The target is a TfoX N-terminal domain-containing protein from a Thermoplasmata archaeon.

Target sequence: MKLYHEERMDPIREAFEADVLLMPDVFPRKMMGCPCYMAGNKMFATIEDDAIVITKLGEEDRETLMAEHDAGPFTHGTKVMSKWMKVPIEKEDDLDVILPFVVKSYEAAAKEYEAGR

Starting binder sequence: MAKLLSKEEKKKLRKEMKELKKRLAEKFEKFGFDPDNASYYISMNIKLIIKRYDASEKEIEEAINQVPPEDRKTFLKILKEIFKELKKQ

Computed backbone of the complex, before any changes:
Amino acid sequence: MKLYHEERMDPIREAFEADVLLMPDVFPRKMMGCPCYMAGNKMFATIEDDAIVITKLGEEDRETLMAEHDAGPFTHGTKVMSKWMKVPIEKEDDLDVILPFVVKSYEAAAKEYEAGR
Amino acid sequence: MAKLLSKEEKKKLRKEMKELKKRLAEKFEKFGFDPDNASYYISMNIKLIIKRYDASEKEIEEAINQVPPEDRKTFLKILKEIFKELKKQ
Repeated sequence: MKLYHEERMDPIREAFEADVLLMPDVFPRKMMGCPCYMAGNKMFATIEDDAIVITKLGEEDRETLMAEHDAGPFTHGTKVMSKWMKVPIEKEDDLDVILPFVVKSYEAAAKEYEAGR
Repeated sequence: MAKLLSKEEKKKLRKEMKELKKRLAEKFEKFGFDPDNASYYISMNIKLIIKRYDASEKEIEEAINQVPPEDRKTFLKILKEIFKELKKQ
């Protein structure tokens, strides 16, 4: 099963990269065919299916995201990654609403990266 | 640490990045890179081109270290070609 749909999601990726790519130490990586975004070597987000997956949020922010932005736990087959928030994205403007959460995830990943250097 | 861009700043940045993506795609194709893998090298090149006056040598070195060793020379060659072209414009 293909997890990244270039025709539909490349416009979302372009907009997302305008938001995050210039932040310090942010690097794109390919993981399982999907764009993955690292602070150094610590992942903070990925693009999969029709969604942004935000991977380093605290519990309060995850609860807010689920309550206000149709987010849910990321699943891969039968595995549930309860701390990874999958947020459906239909169009580029939807990114602006969730960007503060992406930034919080980035900041957590960047802090871990700095601590491990 | 991270600064959010205004709506107008984002629009200008998206336009610049889209134009750079077109130019870089042609160069990576010319060197025979697989388009799927090249898309990640293109994103990294765009980052470095836009930050060219604000990036330290250490930041540039760390970005290059994310590129597989076998692709680094070509990655840098394309980056240098783009900088030369932008100077002429």

All structures and effects described here come from computer predictions, and none has been confirmed by experiment.

The first variant is Leu5→Arg, in the binder's N-terminal loop, where the leucine has no consistent contact with the target. It ranks better than the starting design and becomes the current lead. The arginine only grazes target Ala18, Asp19 and Leu22. A positive charge near Asp19 may be favorable, and arginine suits an exposed position better than leucine, but such light contact does not establish the cause.

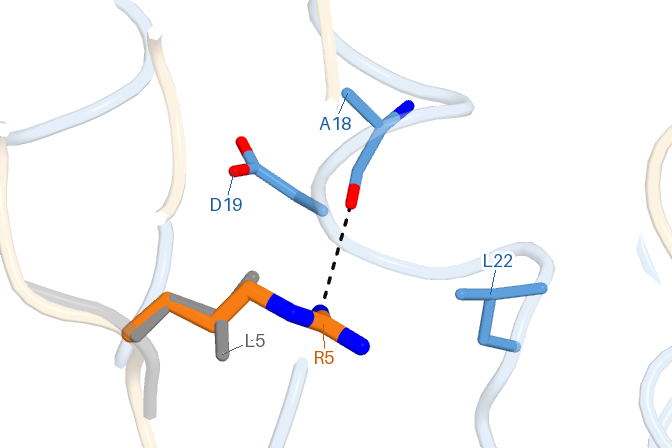
Leu5→Arg near target Ala18, Asp19 and Leu22, with the old side chain in gray, the new one in orange and the target's residues in blue. In every panel, a dashed line is a polar contact in that particular model; the text goes by what most predictions agree on, which may be fewer bonds.

Asp36→Glu lengthens an acidic side chain in the binder's second helix that forms a salt bridge with target Lys30 and lies near the similarly charged Glu6. Predicted binding is essentially unchanged, so Asp36 stays. The glutamate rests against Lys30 without the salt bridge and is still close to Glu6. Elsewhere, binder Lys51 and Glu59 gain hydrogen bonds to the target backbone while Met44 loses touch with target Phe27, and these shifts may cancel out.

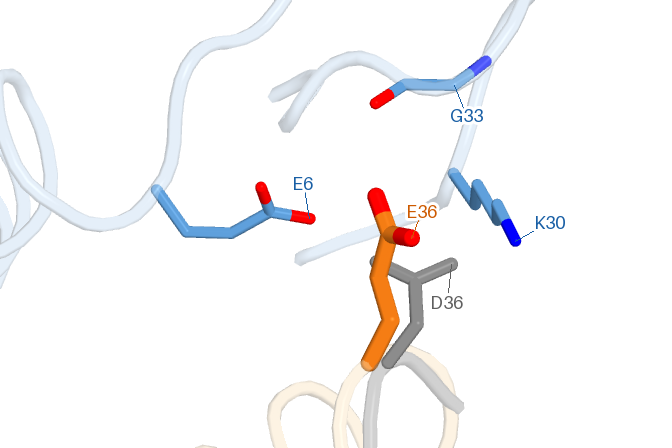
Asp36→Glu with target Glu6, Lys30 and Gly33.

In the first helix, Lys21→Arg replaces a lysine that lies against target Glu14 and pairs with its charge. The variant ranks about level with the current lead and is set aside. Arginine keeps the contact with Glu14 but makes its salt bridge with target Glu17, and binder Asn37 loses a hydrogen bond to target Lys30. Trading one acidic partner for another seems to bring no net benefit.

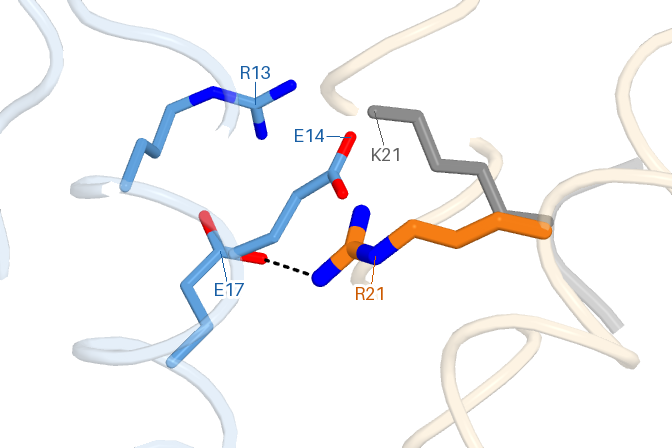
Lys21→Arg with target Arg13, Glu14 and Glu17.

The next variant combines Lys21→Arg with Tyr40→Thr. Lys21 is again paired with target Glu14, while the tyrosine, in the second helix, spreads across target Pro28, Arg29, Lys30 and Pro35. Predicted binding is stronger, and both swaps enter the current lead. Arg21 bridges to Glu17, though it also approaches the positive Arg13, and Thr40 touches only Pro28. Binder Ser39 switches its hydrogen bond from target Arg13 to Lys30, Ser43 settles against Pro28, and Lys51 bonds to the backbone of Leu22, while Asn37 loses its bond to Lys30. Because Arg21 alone made no difference, the threonine probably accounts for the gain, at least with Arg21 present. Removing the bulky ring may let the helix sit more snugly on the target's strand.

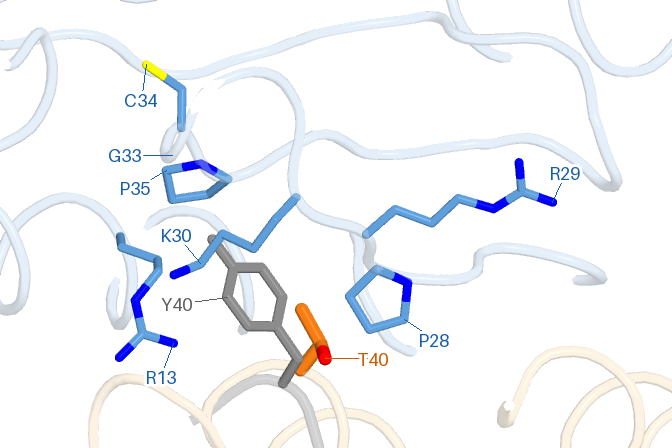
Tyr40→Thr with target Arg13, Pro28, Arg29, Lys30 and Pro35 among the residues drawn.

Leu13→Ile alters a first-helix residue that contacts target Ala18 and Leu22. The predicted effect is positive, and the current lead now carries Ile13 along with Arg5, Arg21 and Thr40. Isoleucine keeps Ala18 but gives up Leu22, as does binder Lys47. Its branching closer to the backbone may fit better beside the small alanine, although the contacts alone do not explain the improvement.

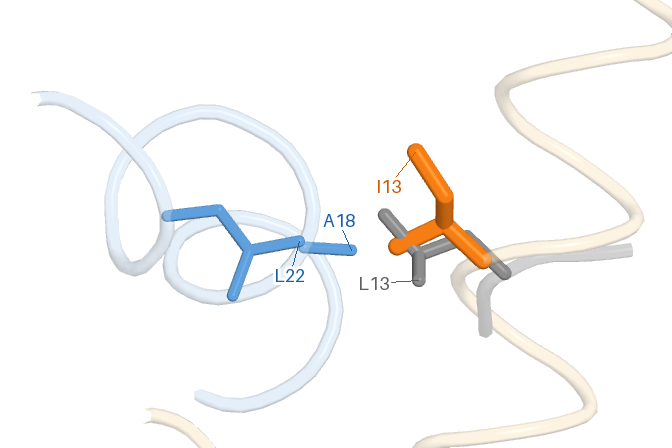
Leu13→Ile with target Ala18 and Leu22.

Ala2→Pro and Glu59→Lys are tried together. The alanine, near the N-terminus, brushes target Val103 and Glu107. The glutamate, in the third helix, lies against target Phe27 and hydrogen-bonds to the backbone of Asp25, despite sharing that residue's charge. This pair is predicted to diminish binding and is dropped. Pro2 contacts Met23 and Val103, and Lys59 makes a salt bridge with Asp25, but the backbone bond is gone and binder positions 59, 62 and 63 all lose Phe27. The new charge pair may be poor compensation for uncovering that ring, though neither swap can be blamed individually.

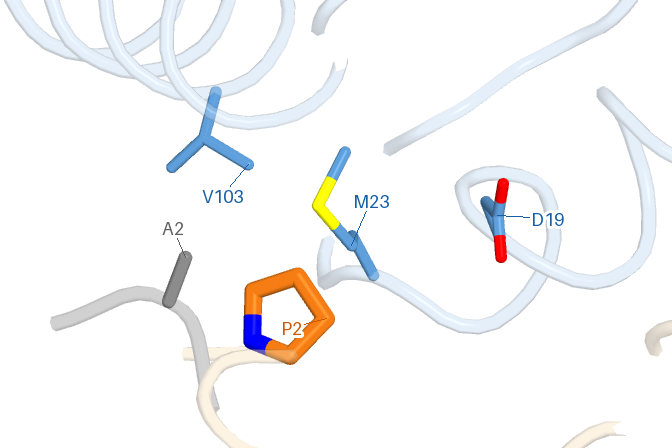
Ala2→Pro, with the old binder laid onto the new pose, beside target Asp19, Met23 and Val103.

Arg52→Gly removes a side chain from the loop after the second helix, where it makes no lasting contact with the target. Predicted affinity is lower, and the arginine is retained. Glycine does not reach the target either, so the contacts offer no explanation. Extra backbone flexibility could unsettle the neighboring Ile50 and Lys51, both of which rest on target Leu22.

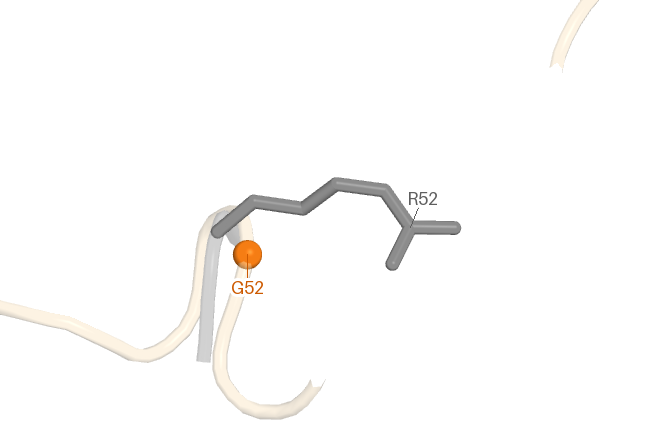
Arg52→Gly, with no target residue close enough to be drawn.

Another variant pairs Ser39→Gln with Ala63→Gly. The serine, in the second helix, hydrogen-bonds to target Lys30, and the alanine, in the third, sits against Phe27. The predicted effect is neutral, and neither swap is kept. Gln39 lies along Arg13 and Lys30 and bonds to Arg13 instead, while Gly63 hardly reaches Phe27 and binder Asp36 loses its side-by-side contact with Glu6. These may be offsetting changes or simply minor ones.

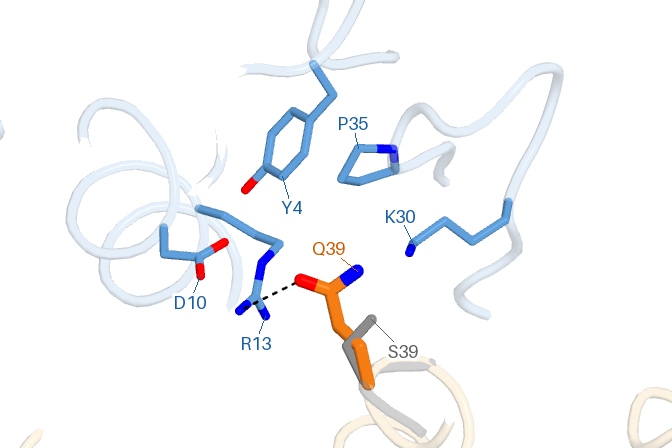
Ser39→Gln with target Tyr4, Asp10, Arg13, Lys30 and Pro35.

Back in the N-terminal loop, Lys3→Leu replaces a residue with no regular partner on the target. The variant ranks worse and is discarded. Leucine finds no partner either, which leaves the cause uncertain. It may be costly to expose a hydrophobic side chain here, or to remove a positive charge from the end of the binder near acidic target residues.

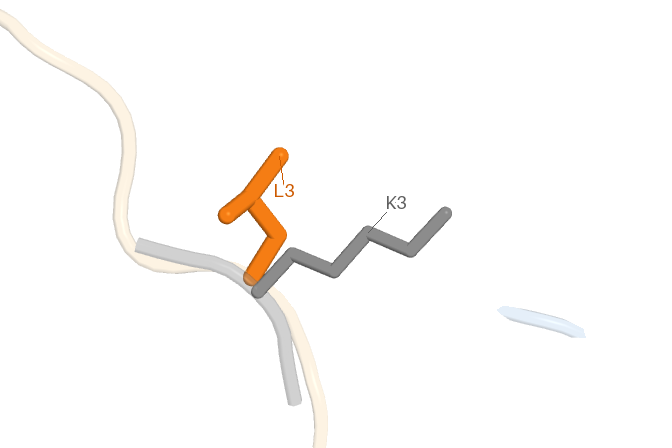
Lys3→Leu, with no target residue near enough to appear.

Asp36→Glu is now combined with Ala63→Gly. In the current lead, Asp36 touches target Glu6 and has a backbone-mediated hydrogen bond with Lys30, and Ala63 contacts Phe27. Predicted affinity holds steady, and the lead stays as it is. Glu36 remains against Glu6 without the bond to Lys30, Gly63 again has only a faint contact with Phe27, and binder Lys47 picks up target Val26. With Gly63 tolerated in both pairings, the alanine's methyl group appears to contribute little.

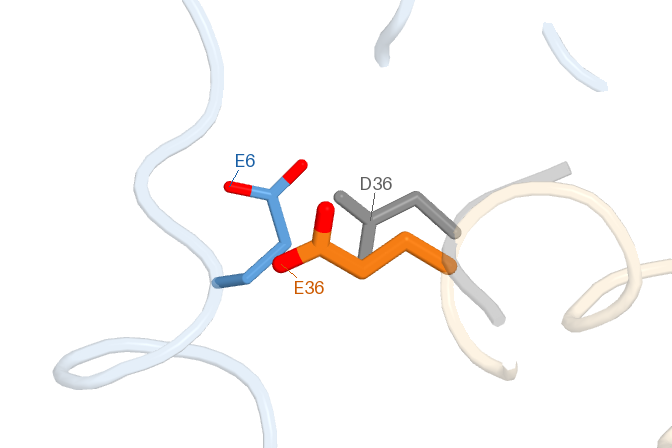
Asp36→Glu beside target Glu6.

Ser39→Gln on its own tests the serine that bonds to target Lys30. Predicted binding is neither stronger nor weaker, so serine remains. This time the glutamine lies against Arg13 and Lys30 without a hydrogen bond to either. Binder Arg21 gains a salt bridge with Glu14 and Gln66 a bond to the backbone of Gly40, while Asp36 again loses contact with Glu6. Position 39 seems to accept either polar side chain without depending on a particular bond.

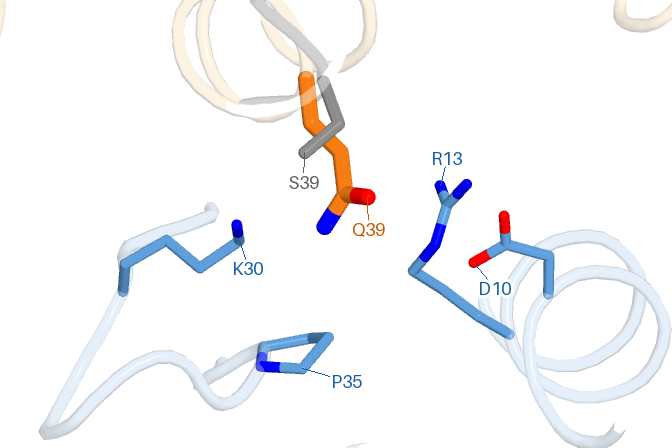
Ser39→Gln with target Asp10, Arg13, Lys30 and Pro35.

Met44→Gln puts a polar group into the second helix where methionine covers target Phe27 and Pro28. Here the predicted effect is negative, and methionine is kept. Glutamine holds on to Pro28 but loses Phe27. Binder Lys47 also loses its hydrogen bonds to the backbone of target Leu21 and Met23, and Gln66 its bond to Arg29. An amide is probably a poor match for this nonpolar surface, and the looser fit appears to spread to nearby residues.

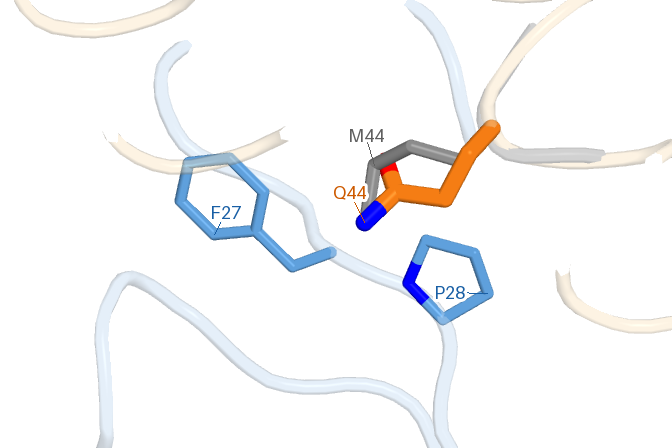
Met44→Gln with target Phe27 and Pro28.

Lys3→Leu and Asp36→Glu are then made together, changing the lysine that stands clear of the target and the aspartate that meets target Glu6 and Lys30. The combination ranks worse than the current lead and is not adopted. Leu3 just skims Met23, and Glu36 stays by Glu6 but lacks the bond to Lys30. The earlier single swaps point to Leu3 as the likelier cause, since it ranked worse alone and Glu36 did not.

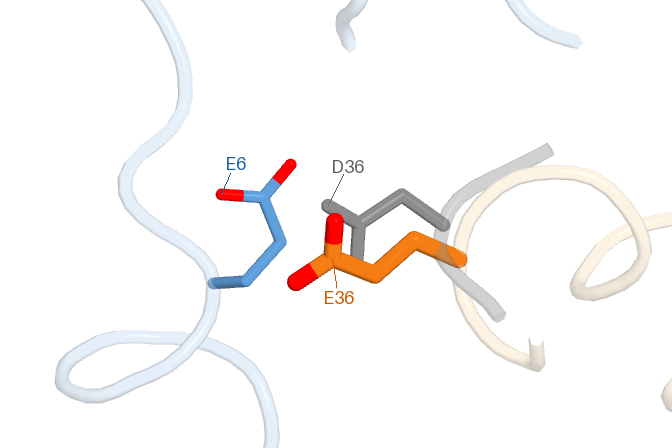
Asp36→Glu next to target Glu6.

Glu59→Tyr and Glu62→Lys remove acidic side chains from the third helix. Both glutamates lie against target Phe27, and Glu59 also bonds to the backbone of Asp25. Predicted binding is weaker, so both glutamates stay. Tyr59 makes no stable contact with the target. Lys62 keeps Phe27 and pairs with Asp25, but it brings a positive charge near target Arg117. Binder Ala63 also loses Phe27, and Lys51 its bond to the backbone of Leu22. The swaps cannot be separated, but as with Lys59, a new salt bridge to Asp25 does not seem to make up for disturbing the arrangement around Phe27.

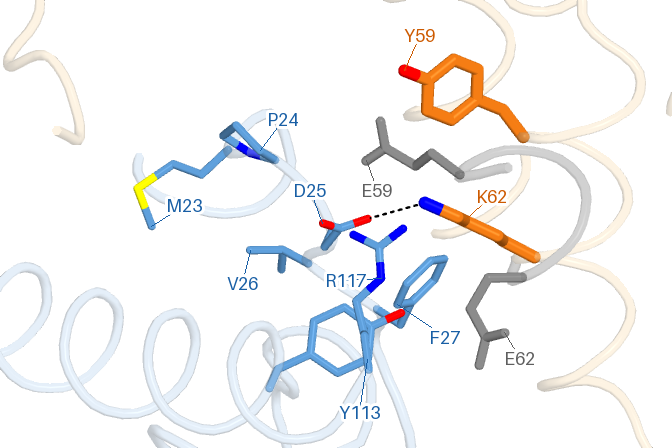
Glu59→Tyr and Glu62→Lys with target Asp25, Phe27, Tyr113 and Arg117 among the residues drawn.

Glu62→Leu offers target Phe27 a hydrophobic neighbor in place of the glutamate that rests on it. Predicted affinity comes out lower, and the swap is rejected. Leucine makes only glancing contact with Phe27 and Tyr113, and binder Glu59 loses Phe27 too. Both replacements at position 62 also remove a negative charge near target Arg117, with which Glu62 formed a salt bridge in the starting design, so the charge may matter along with the fit.

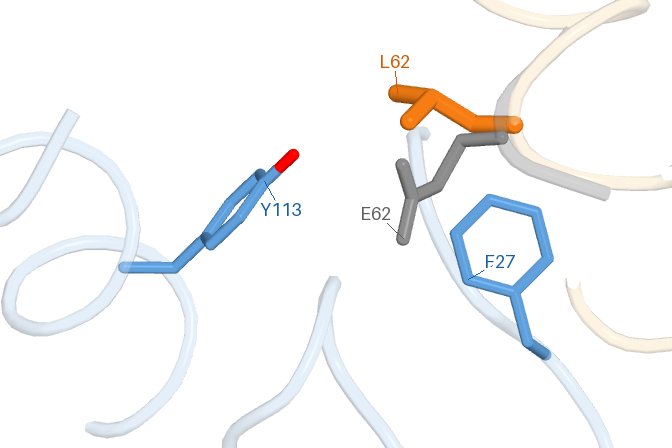
Glu62→Leu with target Phe27 and Tyr113.

Lys47→Val shortens a second-helix side chain that lies against target Leu21 and hydrogen-bonds to the backbone of Leu21, Met23 and Val26. Predicted binding is far weaker, and the lysine stays. Valine touches Leu21 and Phe27 but cannot make any of those bonds. The first helix suffers as well, with Ile13 losing target Ala18 and Met17 losing Glu17 and Leu21, although Arg5 gains contact with Leu22. The lysine's amino group most likely anchors the interface by reaching the backbone carbonyls in and just after this target loop.

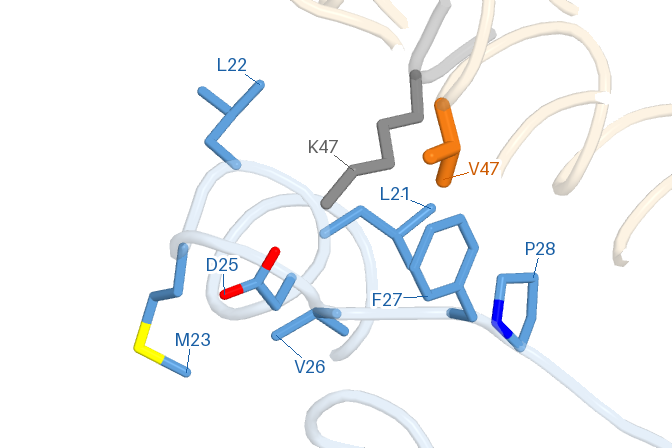
Lys47→Val with target Leu21, Met23, Val26 and Phe27 among the residues drawn.

The best design overall carries Leu5→Arg, Leu13→Ile, Lys21→Arg and Tyr40→Thr. It ranks far better than the starting design, and its interface is predicted with confidence.

Final binder sequence: MAKLRSKEEKKKIRKEMKELRKRLAEKFEKFGFDPDNASTYISMNIKLIIKRYDASEKEIEEAINQVPPEDRKTFLKILKEIFKELKKQ

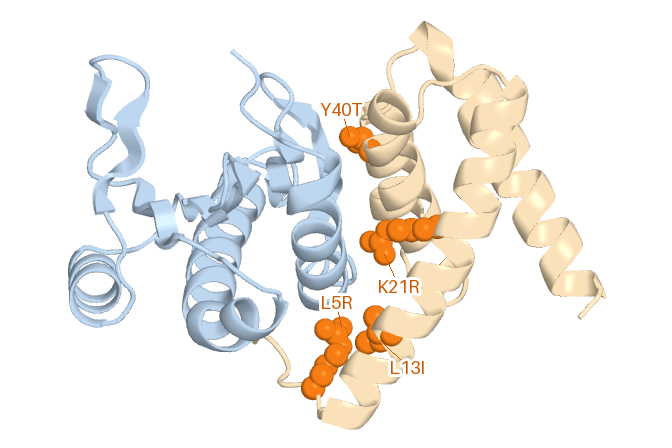
The whole final complex, with the target in pale blue, the binder in pale orange and the side chains that differ from the start as orange spheres.

Against this target, the predictions most strongly favor lysine at binder position 47, where it can donate hydrogen bonds to the backbone of target Leu21, Met23 and Val26. They also favor keeping target Phe27 and Pro28 covered, with a nonpolar methionine at 44, glutamates at 59 and 62, and the compact threonine over tyrosine at 40, as tested alongside Arg21. In the first helix, isoleucine is preferred to leucine at 13, against target Ala18, and a basic residue at 21 meets Glu14 or Glu17. Binder Met17, Ile50 and Lys51 contact target Leu22 in the model, and Gln66 meets Phe27 and Arg29, but these positions were not varied. Positions 36, 39 and 63 tolerate the modest swaps tried.

The predictions argue against a short hydrophobic residue at 47, a polar amide at 44, and changes that gain a salt bridge to Asp25 while loosening contact with Phe27. Even away from the main interface, they prefer arginine or lysine to leucine at 3 and 5, and arginine to glycine at 52.